User: The target is bacterial peptide deformylase.

Target sequence: MYLIHRPSERYPQAPEMDPTLMINPSFEPLSETQEKDWEGCLSIPGIRAKVPRYTQIKVSYTDTLGKLVEQTLDGFVARVFQHEYDHLDGLVYLDRVENNRDIISEQEFAKE

Starting nanobody, numbered sequentially: EVQLVESGGGLVQAGGSLRLSCVASGITLGYGYRAWYRQPPGNERDWVATIYNGITAYADSVKGRFTVSRDNAKNTLYLQMNSLEPEDTATYYCWDLRNGIWGQGTLVTVSS

Computed backbone of the complex, before any changes:
């Protein structure tokens, strides 16, 4: 079971998101377009990194009533989904960082 | 086998200093994400400091007093603790993100 929701503590500028429970989620990118943006994880304190993510994805899952749902996610919501989806495969956002210069301390991030 | 072994804990008076060591075997420390945590008596384990690829970060409660470093030739992670306070009393653990492993811990007791 997978819960996606607004991670307000680490992303104070983030848009509002409704919490969603997803059973057996999957996704596919709707284009090859990726953007780098800052991510962090509560289980990996002290640092943040720019991580490339697909900007637009199609998500499939079963809801809590047993119905199959498909929806398009984009922008920040798509980023959050992909970040949390990686955890199901034992990956963290640091596994997707392309360059050491894309990593900073939380303290340096807060100055921006 | 992969192991982390902490040492250097003990009893120290407030205002004093200690240097903790974490010796790794079965893995090379290198540039990976390494952290110190501490567990005060009767409390949960709290993050203290991180070193990742030359970047260091600290919990607010230890900033300016503690320094994390590593010596790759000795495969050892260090935590230099200065200006110790009774609130620093805890079992200190090193943690390796990649393998998800903890050391056995080393007890630090700071008396007033």
């Amino acid at each position: 079971m997978y819960l996606i929701h607004r991670p307000s503590e680490r992303y104070p500028q983030a848009p509002e998101m409704d919490p969603t429970l997803m059973i057996n989620p999957s996704f596919e990118p709707l284009s090859e377009t990726q953007e780098k943006d800052w991510e962090g994880c509560l289980s990996i304190p002290g640092i943040r990194a720019k991580v490339p993510r697909y900007t637009q994805i199609k998500v499939s899952y079963t809801d809590t009533l047993g119905k199959l749902v498909e929806q398009t996610l984009d922008g920040f919501v798509a980023r959050v989904f992909q970040h949390e989806y990686d955890h199901l495969d034992g990956l963290v956002y640091l596994d997707r960082v392309e360059n050491n210069r894309d990593i900073i301390s939380e303290q340096e991030f807060a100055k921006e | 086998e992969v192991q982390l072994v902490e040492s250097g804990g003990g009893l120290v008076q407030a205002g004093g200093s200690l240097r903790l060591s974490c010796v790794a075997s079965g893995i090379t420390l290198g540039y990976g994400y390494r952290a110190w945590y501490r567990q005060p008596p009767g409390n949960e384990r709290d993050w203290v400091a991180t070193i990742y690829n030359g970047i260091t970060a600290y919990a607010d409660s230890v900033k300016g007093r503690f320094t994390v470093s590593r010596d790759n030739a000795k495969n050892t992670l260090y935590l230099q603790m200065n200006s110790l306070e009774p609130e620093d009393t805890a079992t200190y653990y090193c943690w390796d993100l990649r393998n998800g492993i903890w050391g056995q811990g080393t007890l630090v007791t700071v008396s007033s």

Model: Every structure and effect on binding here is computed, not measured, and reflects how a structure prediction model judges the interface.

User: What happens when the nanobody's tyrosine 33 goes to valine and leucine 97 to isoleucine?

Model: Predicted affinity is much lower. Tyr33 in CDR1 lies against the target's Ile44, Pro45 and Ile47 and hydrogen bonds to the Pro45 backbone, whereas valine reaches only Ile44. Ile97 in CDR3 keeps the target's Ile44 and adds Ser43, so the missing tyrosine is the likelier cause.

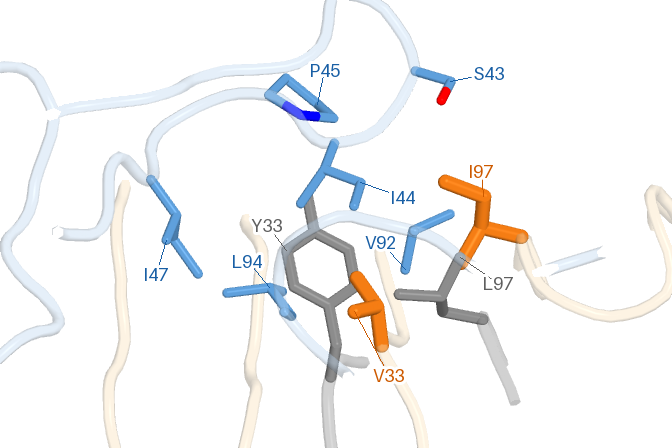
Tyrosine 33 to valine and leucine 97 to isoleucine near target Ile44 and Pro45, with old side chains gray, new ones orange and target residues blue. Only one of the repeated predictions is pictured each time, with dashes for its possible hydrogen bonds; only those that persist from model to model count as bonds in the text.

User: And asparagine 53 to valine with alanine 57 to phenylalanine?

Model: This is predicted to be very damaging, and no reliable complex emerges. Both positions are in CDR2. Valine cannot make Asn53's hydrogen bond to the target's Asn100, and phenylalanine may be too large where Ala57 meets the target's Gly46.

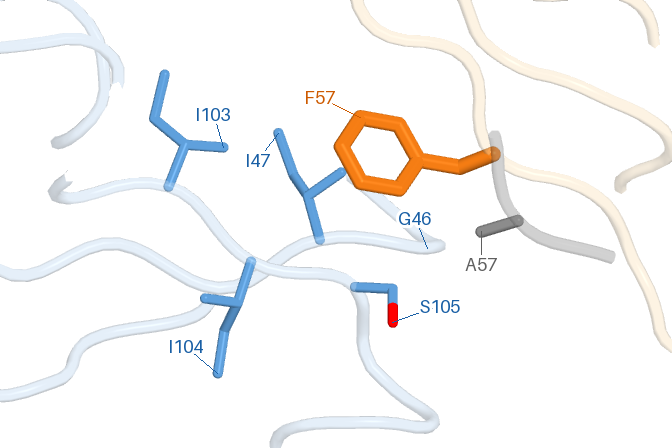
Alanine 57 to phenylalanine near target Gly46 and Ile47.

User: What about tyrosine 52 to phenylalanine and isoleucine 55 to valine?

Model: The pair is predicted to boost binding and becomes the current lead. Phe52 keeps tyrosine's contacts with the target's Ile47, Leu94 and Ile103, a greasy patch that may favor a ring without a hydroxyl. Val55 trades the target's Ile104 for Ile47, while the nanobody's Tyr33 gains Leu94 and Thr50 gains Ile47. The fit looks snugger, though neither mutation can be credited alone.

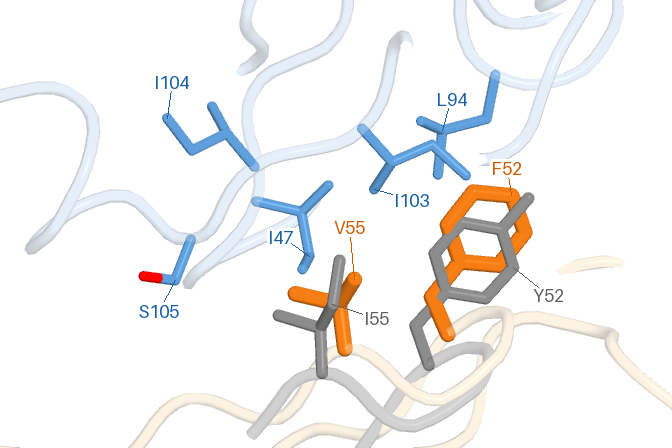
Tyrosine 52 to phenylalanine and isoleucine 55 to valine among target Ile47, Leu94 and Ile103.

User: Threonine 50 to phenylalanine, plus asparagine 53 to threonine?

Model: Predicted affinity is far lower, with no dependable binding geometry. Thr50 in CDR2 hydrogen bonds to the target's Pro45 backbone, which a phenylalanine side chain cannot do. Shortening Asn53 may also cost its contacts with the target's Asn100 and Ile103.

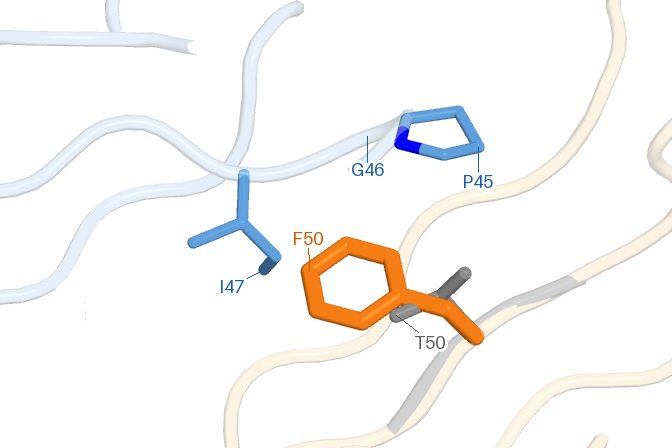
Threonine 50 to phenylalanine near target Pro45 and Ile47, laid onto the lead's pose.

User: How do threonine 56 and leucine 97 fare as phenylalanines?

Model: They are predicted to diminish binding. Position 56 only grazes the target's Ser105 either way. Phe97 adds the target's Val92 to its Ile44 contact, but the nanobody's Thr50 and Val55 both lose Ile47, suggesting that the added bulk unsettles CDR2.

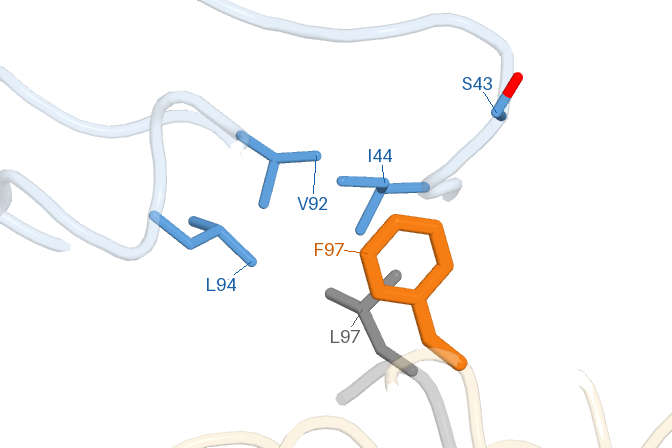
Leucine 97 to phenylalanine near target Ile44 and Val92.

User: Tyrosine 33 to serine with phenylalanine 52 to arginine?

Model: The mutant is predicted to be severely damaging, and the model cannot place it with confidence. Both original rings cover the target's Ile47 and Leu94. Serine is probably too short to replace one, and arginine brings charge to a nonpolar surface.

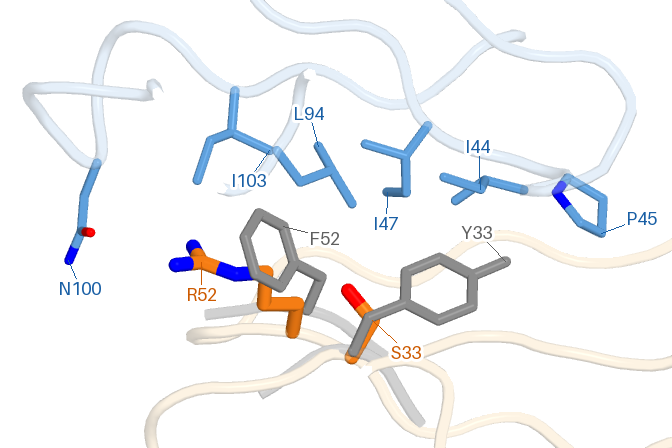
Tyrosine 33 to serine and phenylalanine 52 to arginine near target Ile47 and Leu94, laid onto the lead's pose.

User: What if tyrosine 33 to serine comes with threonine 50 to arginine?

Model: Predicted affinity is again much lower, without a trustworthy pose. Tyr33 and Thr50 supply both hydrogen bonds to the target's Pro45 backbone, and a much shorter and a much longer side chain are unlikely to reproduce them.

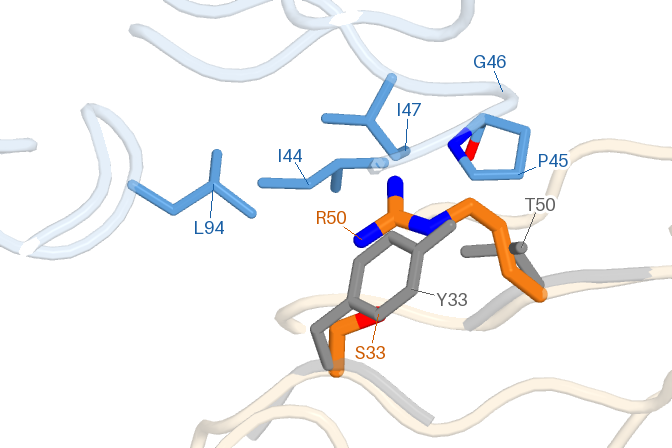
Tyrosine 33 to serine and threonine 50 to arginine around target Pro45, laid onto the lead's pose.

User: Tyrosine 33 to phenylalanine and arginine 98 to tyrosine?

Model: These are predicted to diminish binding sharply, leaving the pose uncertain. Phenylalanine keeps the ring but lacks the hydroxyl for bonding to the target's Pro45. Tyrosine cannot form the salt bridge that Arg98 in CDR3 makes with the target's Asp95. Either loss could matter.

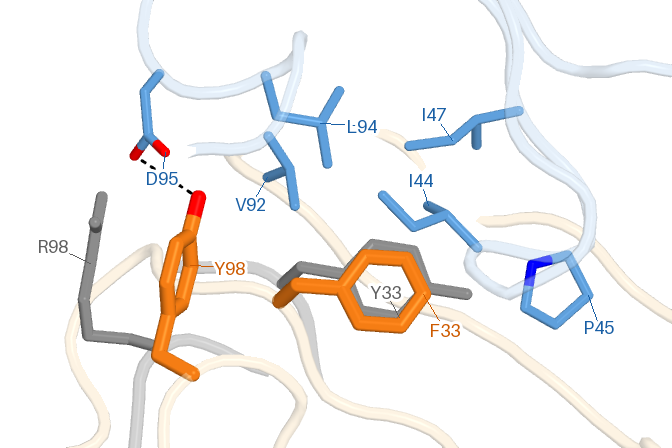
Tyrosine 33 to phenylalanine and arginine 98 to tyrosine near target Pro45 and Asp95.

User: And threonine 50 to valine with arginine 98 to leucine?

Model: Predicted affinity is lower. Valine resembles threonine in shape and still touches the target's Ile47, but the hydrogen bond to Pro45 is gone. Leu98 gives up the salt bridge and finds no lasting partner. The pose survives, so these polar links appear helpful rather than indispensable.

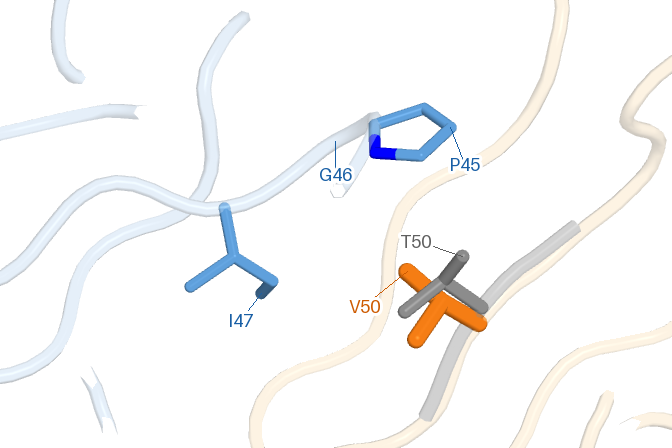
Threonine 50 to valine near target Pro45 and Ile47.

User: Phenylalanine 52 to tryptophan, together with tryptophan 95 to glutamine?

Model: The combination is predicted to be highly damaging, with no clear docking arrangement. A double ring may not fit where Phe52 meets the target's Ile47, Leu94 and Ile103. The nanobody's Trp95 only brushes the target's Ser43, but could be supporting CDR3.

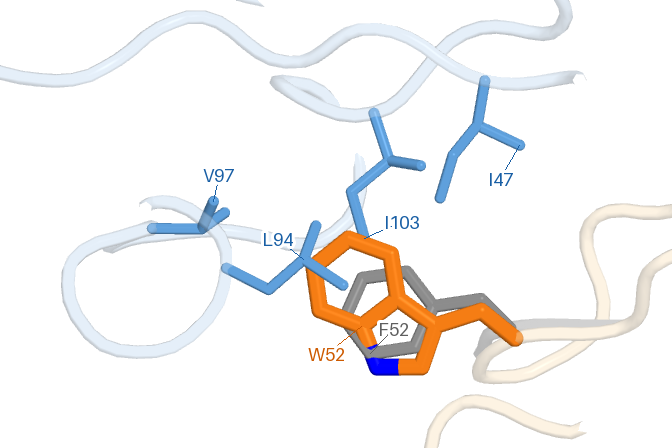
Phenylalanine 52 to tryptophan among target Ile47, Leu94 and Ile103.

User: What do alanine 57 to valine and tyrosine 58 to arginine do?

Model: They are predicted to diminish binding. Val57 extends beyond the target's Gly46 to Ile47 and Ser105, while position 58 has no stable contact before or after. However, the nanobody's Thr50 and Asn53 lose packing, so the larger residue at 57 may displace its loop.

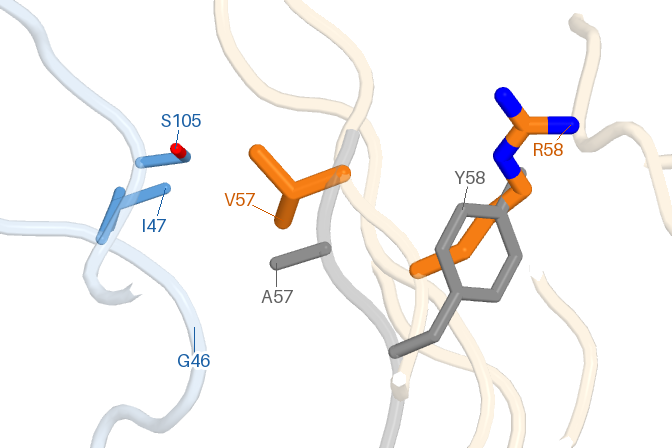
Alanine 57 to valine and tyrosine 58 to arginine near target Gly46, Ile47 and Ser105.

User: Arginine 34 to glutamine and asparagine 53 to tyrosine?

Model: This mutant is predicted to be advantageous and becomes the current lead. Tyr53 drops the hydrogen bond to the target's Asn100 but still rests on Asn100 and Ile103, perhaps covering them better with its broad ring. Position 34 in CDR1 makes no consistent target contact either way, though an indirect contribution remains possible.

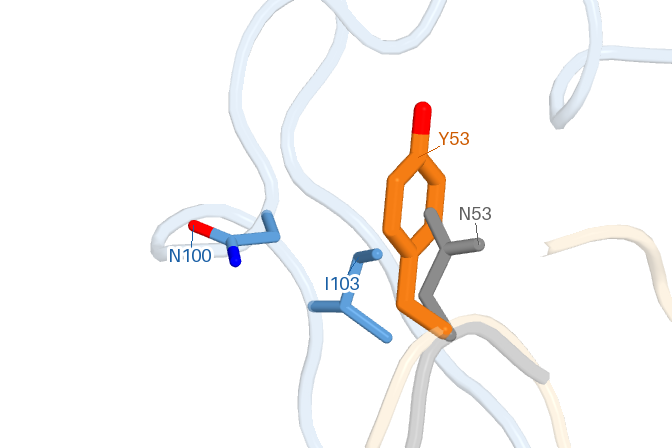
Asparagine 53 to tyrosine beside target Asn100 and Ile103.

User: Phenylalanine 52 to methionine with alanine 57 to threonine?

Model: Predicted affinity is lower than the current lead's. Met52 keeps the target's Leu94 and Ile103 but loses Ile47, suggesting that a flexible chain fills this patch less well than a ring. Thr57 touches only the target's Gly46, as alanine does.

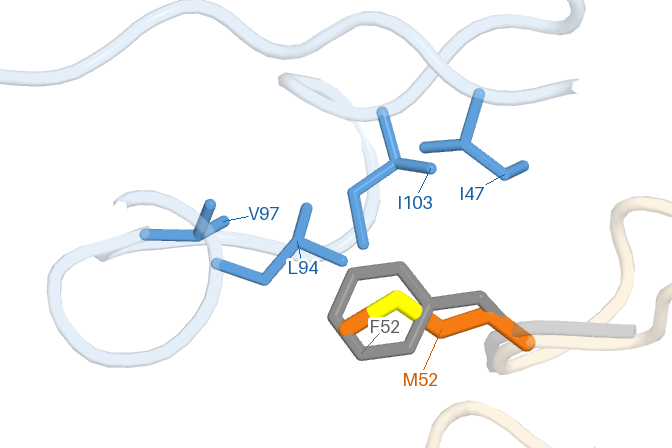
Phenylalanine 52 to methionine among target Ile47, Leu94 and Ile103.

User: How about tyrosine 33 to aspartate and leucine 97 to methionine?

Model: They are predicted to diminish binding greatly, and no convincing complex forms. Aspartate would put a short, charged group where tyrosine covers the target's Ile44, Pro45, Ile47 and Leu94. That seems harsher than replacing leucine with another nonpolar chain beside Ile44.

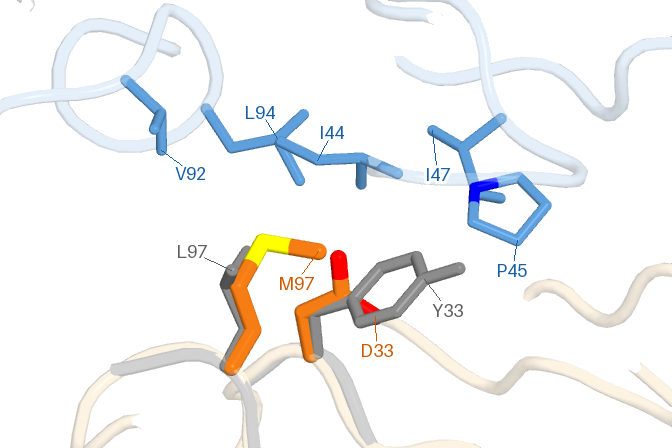
Tyrosine 33 to aspartate and leucine 97 to methionine near target Ile44 and Pro45, laid onto the lead's pose.

User: Tyrosine 33 to tryptophan, with tyrosine 53 back to asparagine?

Model: Predicted affinity is far lower, and the placement is unreliable. Asn53 sits against the target's Asn100 in earlier leads, so suspicion falls mainly on Trp33, which is bulkier than tyrosine and lacks its hydroxyl for the target's Pro45 backbone.

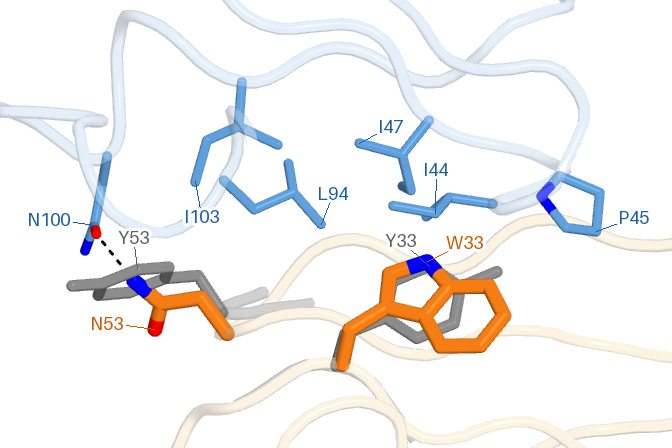
Tyrosine 33 to tryptophan and tyrosine 53 to asparagine near target Pro45, Ile47 and Asn100.

User: Tyrosine 53 to arginine and leucine 97 to alanine?

Model: The pair is predicted to be damaging. Arg53 keeps the target's Asn100 and Ile103, hydrogen bonds to Asn100 and reaches the target's Val97. The nanobody's Ala97, however, loses leucine's hold on Ile44, which may outweigh those gains.

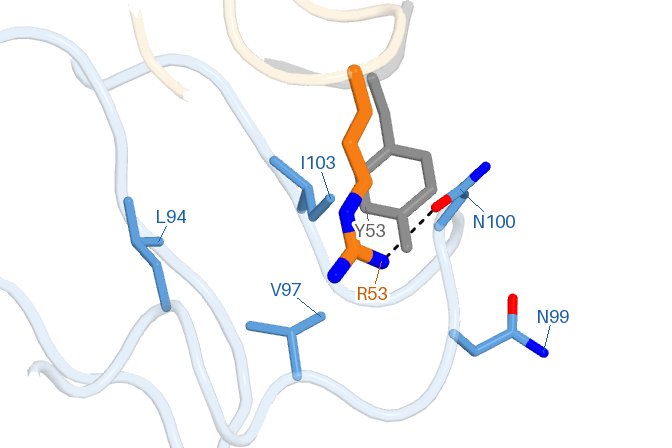
Tyrosine 53 to arginine near target Val97, Asn100 and Ile103.

User: Phenylalanine 52 back to tyrosine, plus alanine 57 to tyrosine?

Model: This is predicted to diminish binding steeply, with no settled pose. Tyr52 fits against the target's Ile47, Leu94 and Ile103 in the starting design, so the likelier trouble is a ring at 57 crowding the target's Gly46.

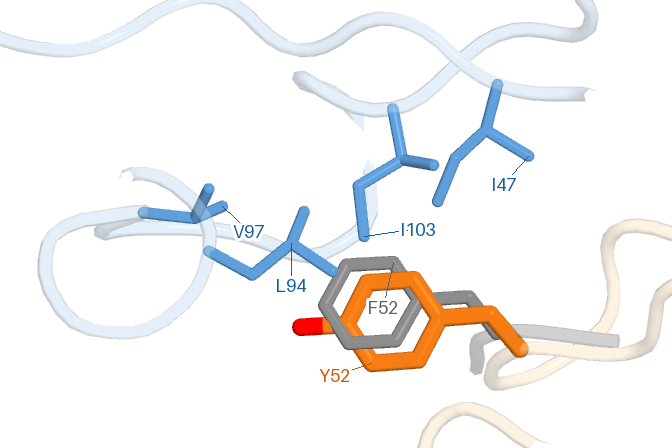
Phenylalanine 52 to tyrosine among target Ile47, Leu94 and Ile103.

User: And phenylalanine 52 to tyrosine with valine 55 to tyrosine?

Model: Predicted affinity is much lower. Tyr52 retains phenylalanine's contacts. In the current lead, Val55 nestles against the target's Ile47, Ile103, Ile104 and Ser105. Tyr55 keeps only Ile103, though it adds a hydrogen bond to the target's Asn100 backbone. The ring seems too large for valine's niche.

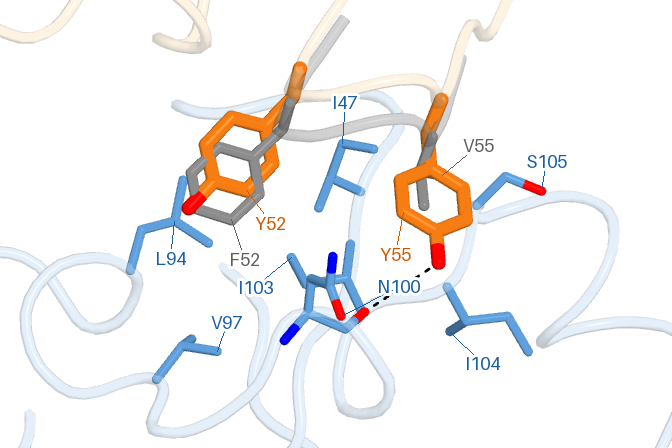
Phenylalanine 52 and valine 55 to tyrosine near target Ile47, Asn100 and Ile103.

User: Tyrosine 33 to valine with leucine 97 to phenylalanine?

Model: This mutant is predicted to be strongly damaging. Val33 keeps only the target's Ile44, losing Pro45, Ile47, Leu94 and the backbone hydrogen bond. Phe97 again adds the target's Val92, evidently too little to compensate.

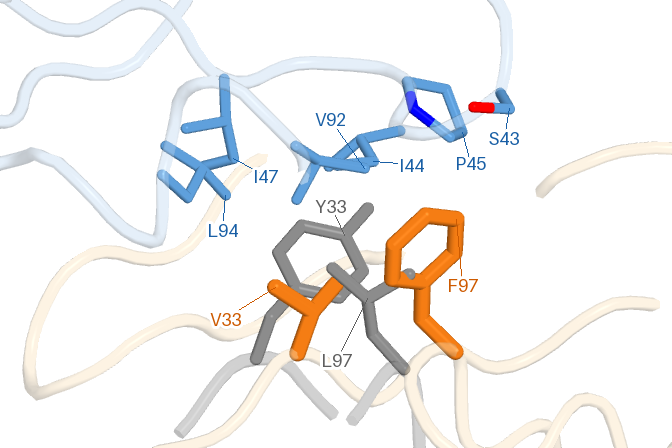
Tyrosine 33 to valine and leucine 97 to phenylalanine near target Ile44, Pro45 and Val92.

User: Which design comes out best?

Model: The current lead, carrying arginine 34 to glutamine, tyrosine 52 to phenylalanine, asparagine 53 to tyrosine and isoleucine 55 to valine. Its predicted affinity is much higher than the starting nanobody's, and its modelled interface is moderately confident.

Final sequence: EVQLVESGGGLVQAGGSLRLSCVASGITLGYGYQAWYRQPPGNERDWVATIFYGVTAYADSVKGRFTVSRDNAKNTLYLQMNSLEPEDTATYYCWDLRNGIWGQGTLVTVSS

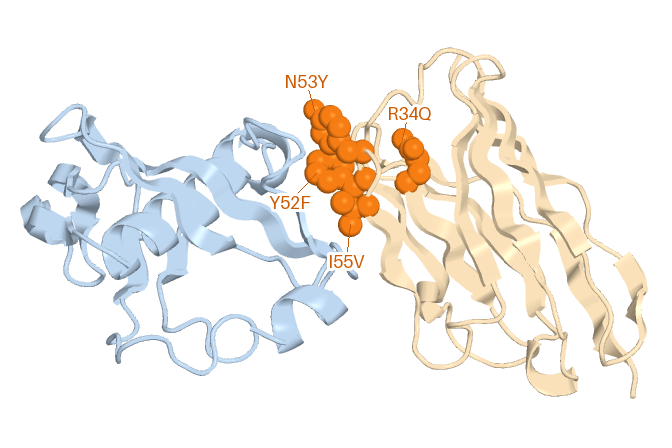
The final complex, with the target pale blue, the nanobody pale orange and side chains that differ from the start as orange spheres.

User: What does this target want from a binder?

Model: The predictions favor close nonpolar packing on the target's Ile44, Pro45, Ile47, Leu94 and Ile103, supported by a few polar links. On the nanobody, that means Tyr33 and Thr50 hydrogen bonding to the Pro45 backbone, phenylalanine at 52, tyrosine at 53, compact valine at 55, small alanine at 57 and leucine at 97. Arg98 pairs with the target's Asp95, and the framework's Trp47 and Lys63 meet the target's Pro45 and Gln107, respectively.

Because the mutations come in pairs, these single-position preferences are inferences. The predictions argue against replacing Tyr33, putting bulky residues at 50, 55 or 57, introducing charge at 52, or gaining peripheral contacts at the cost of packing around the target's Ile47.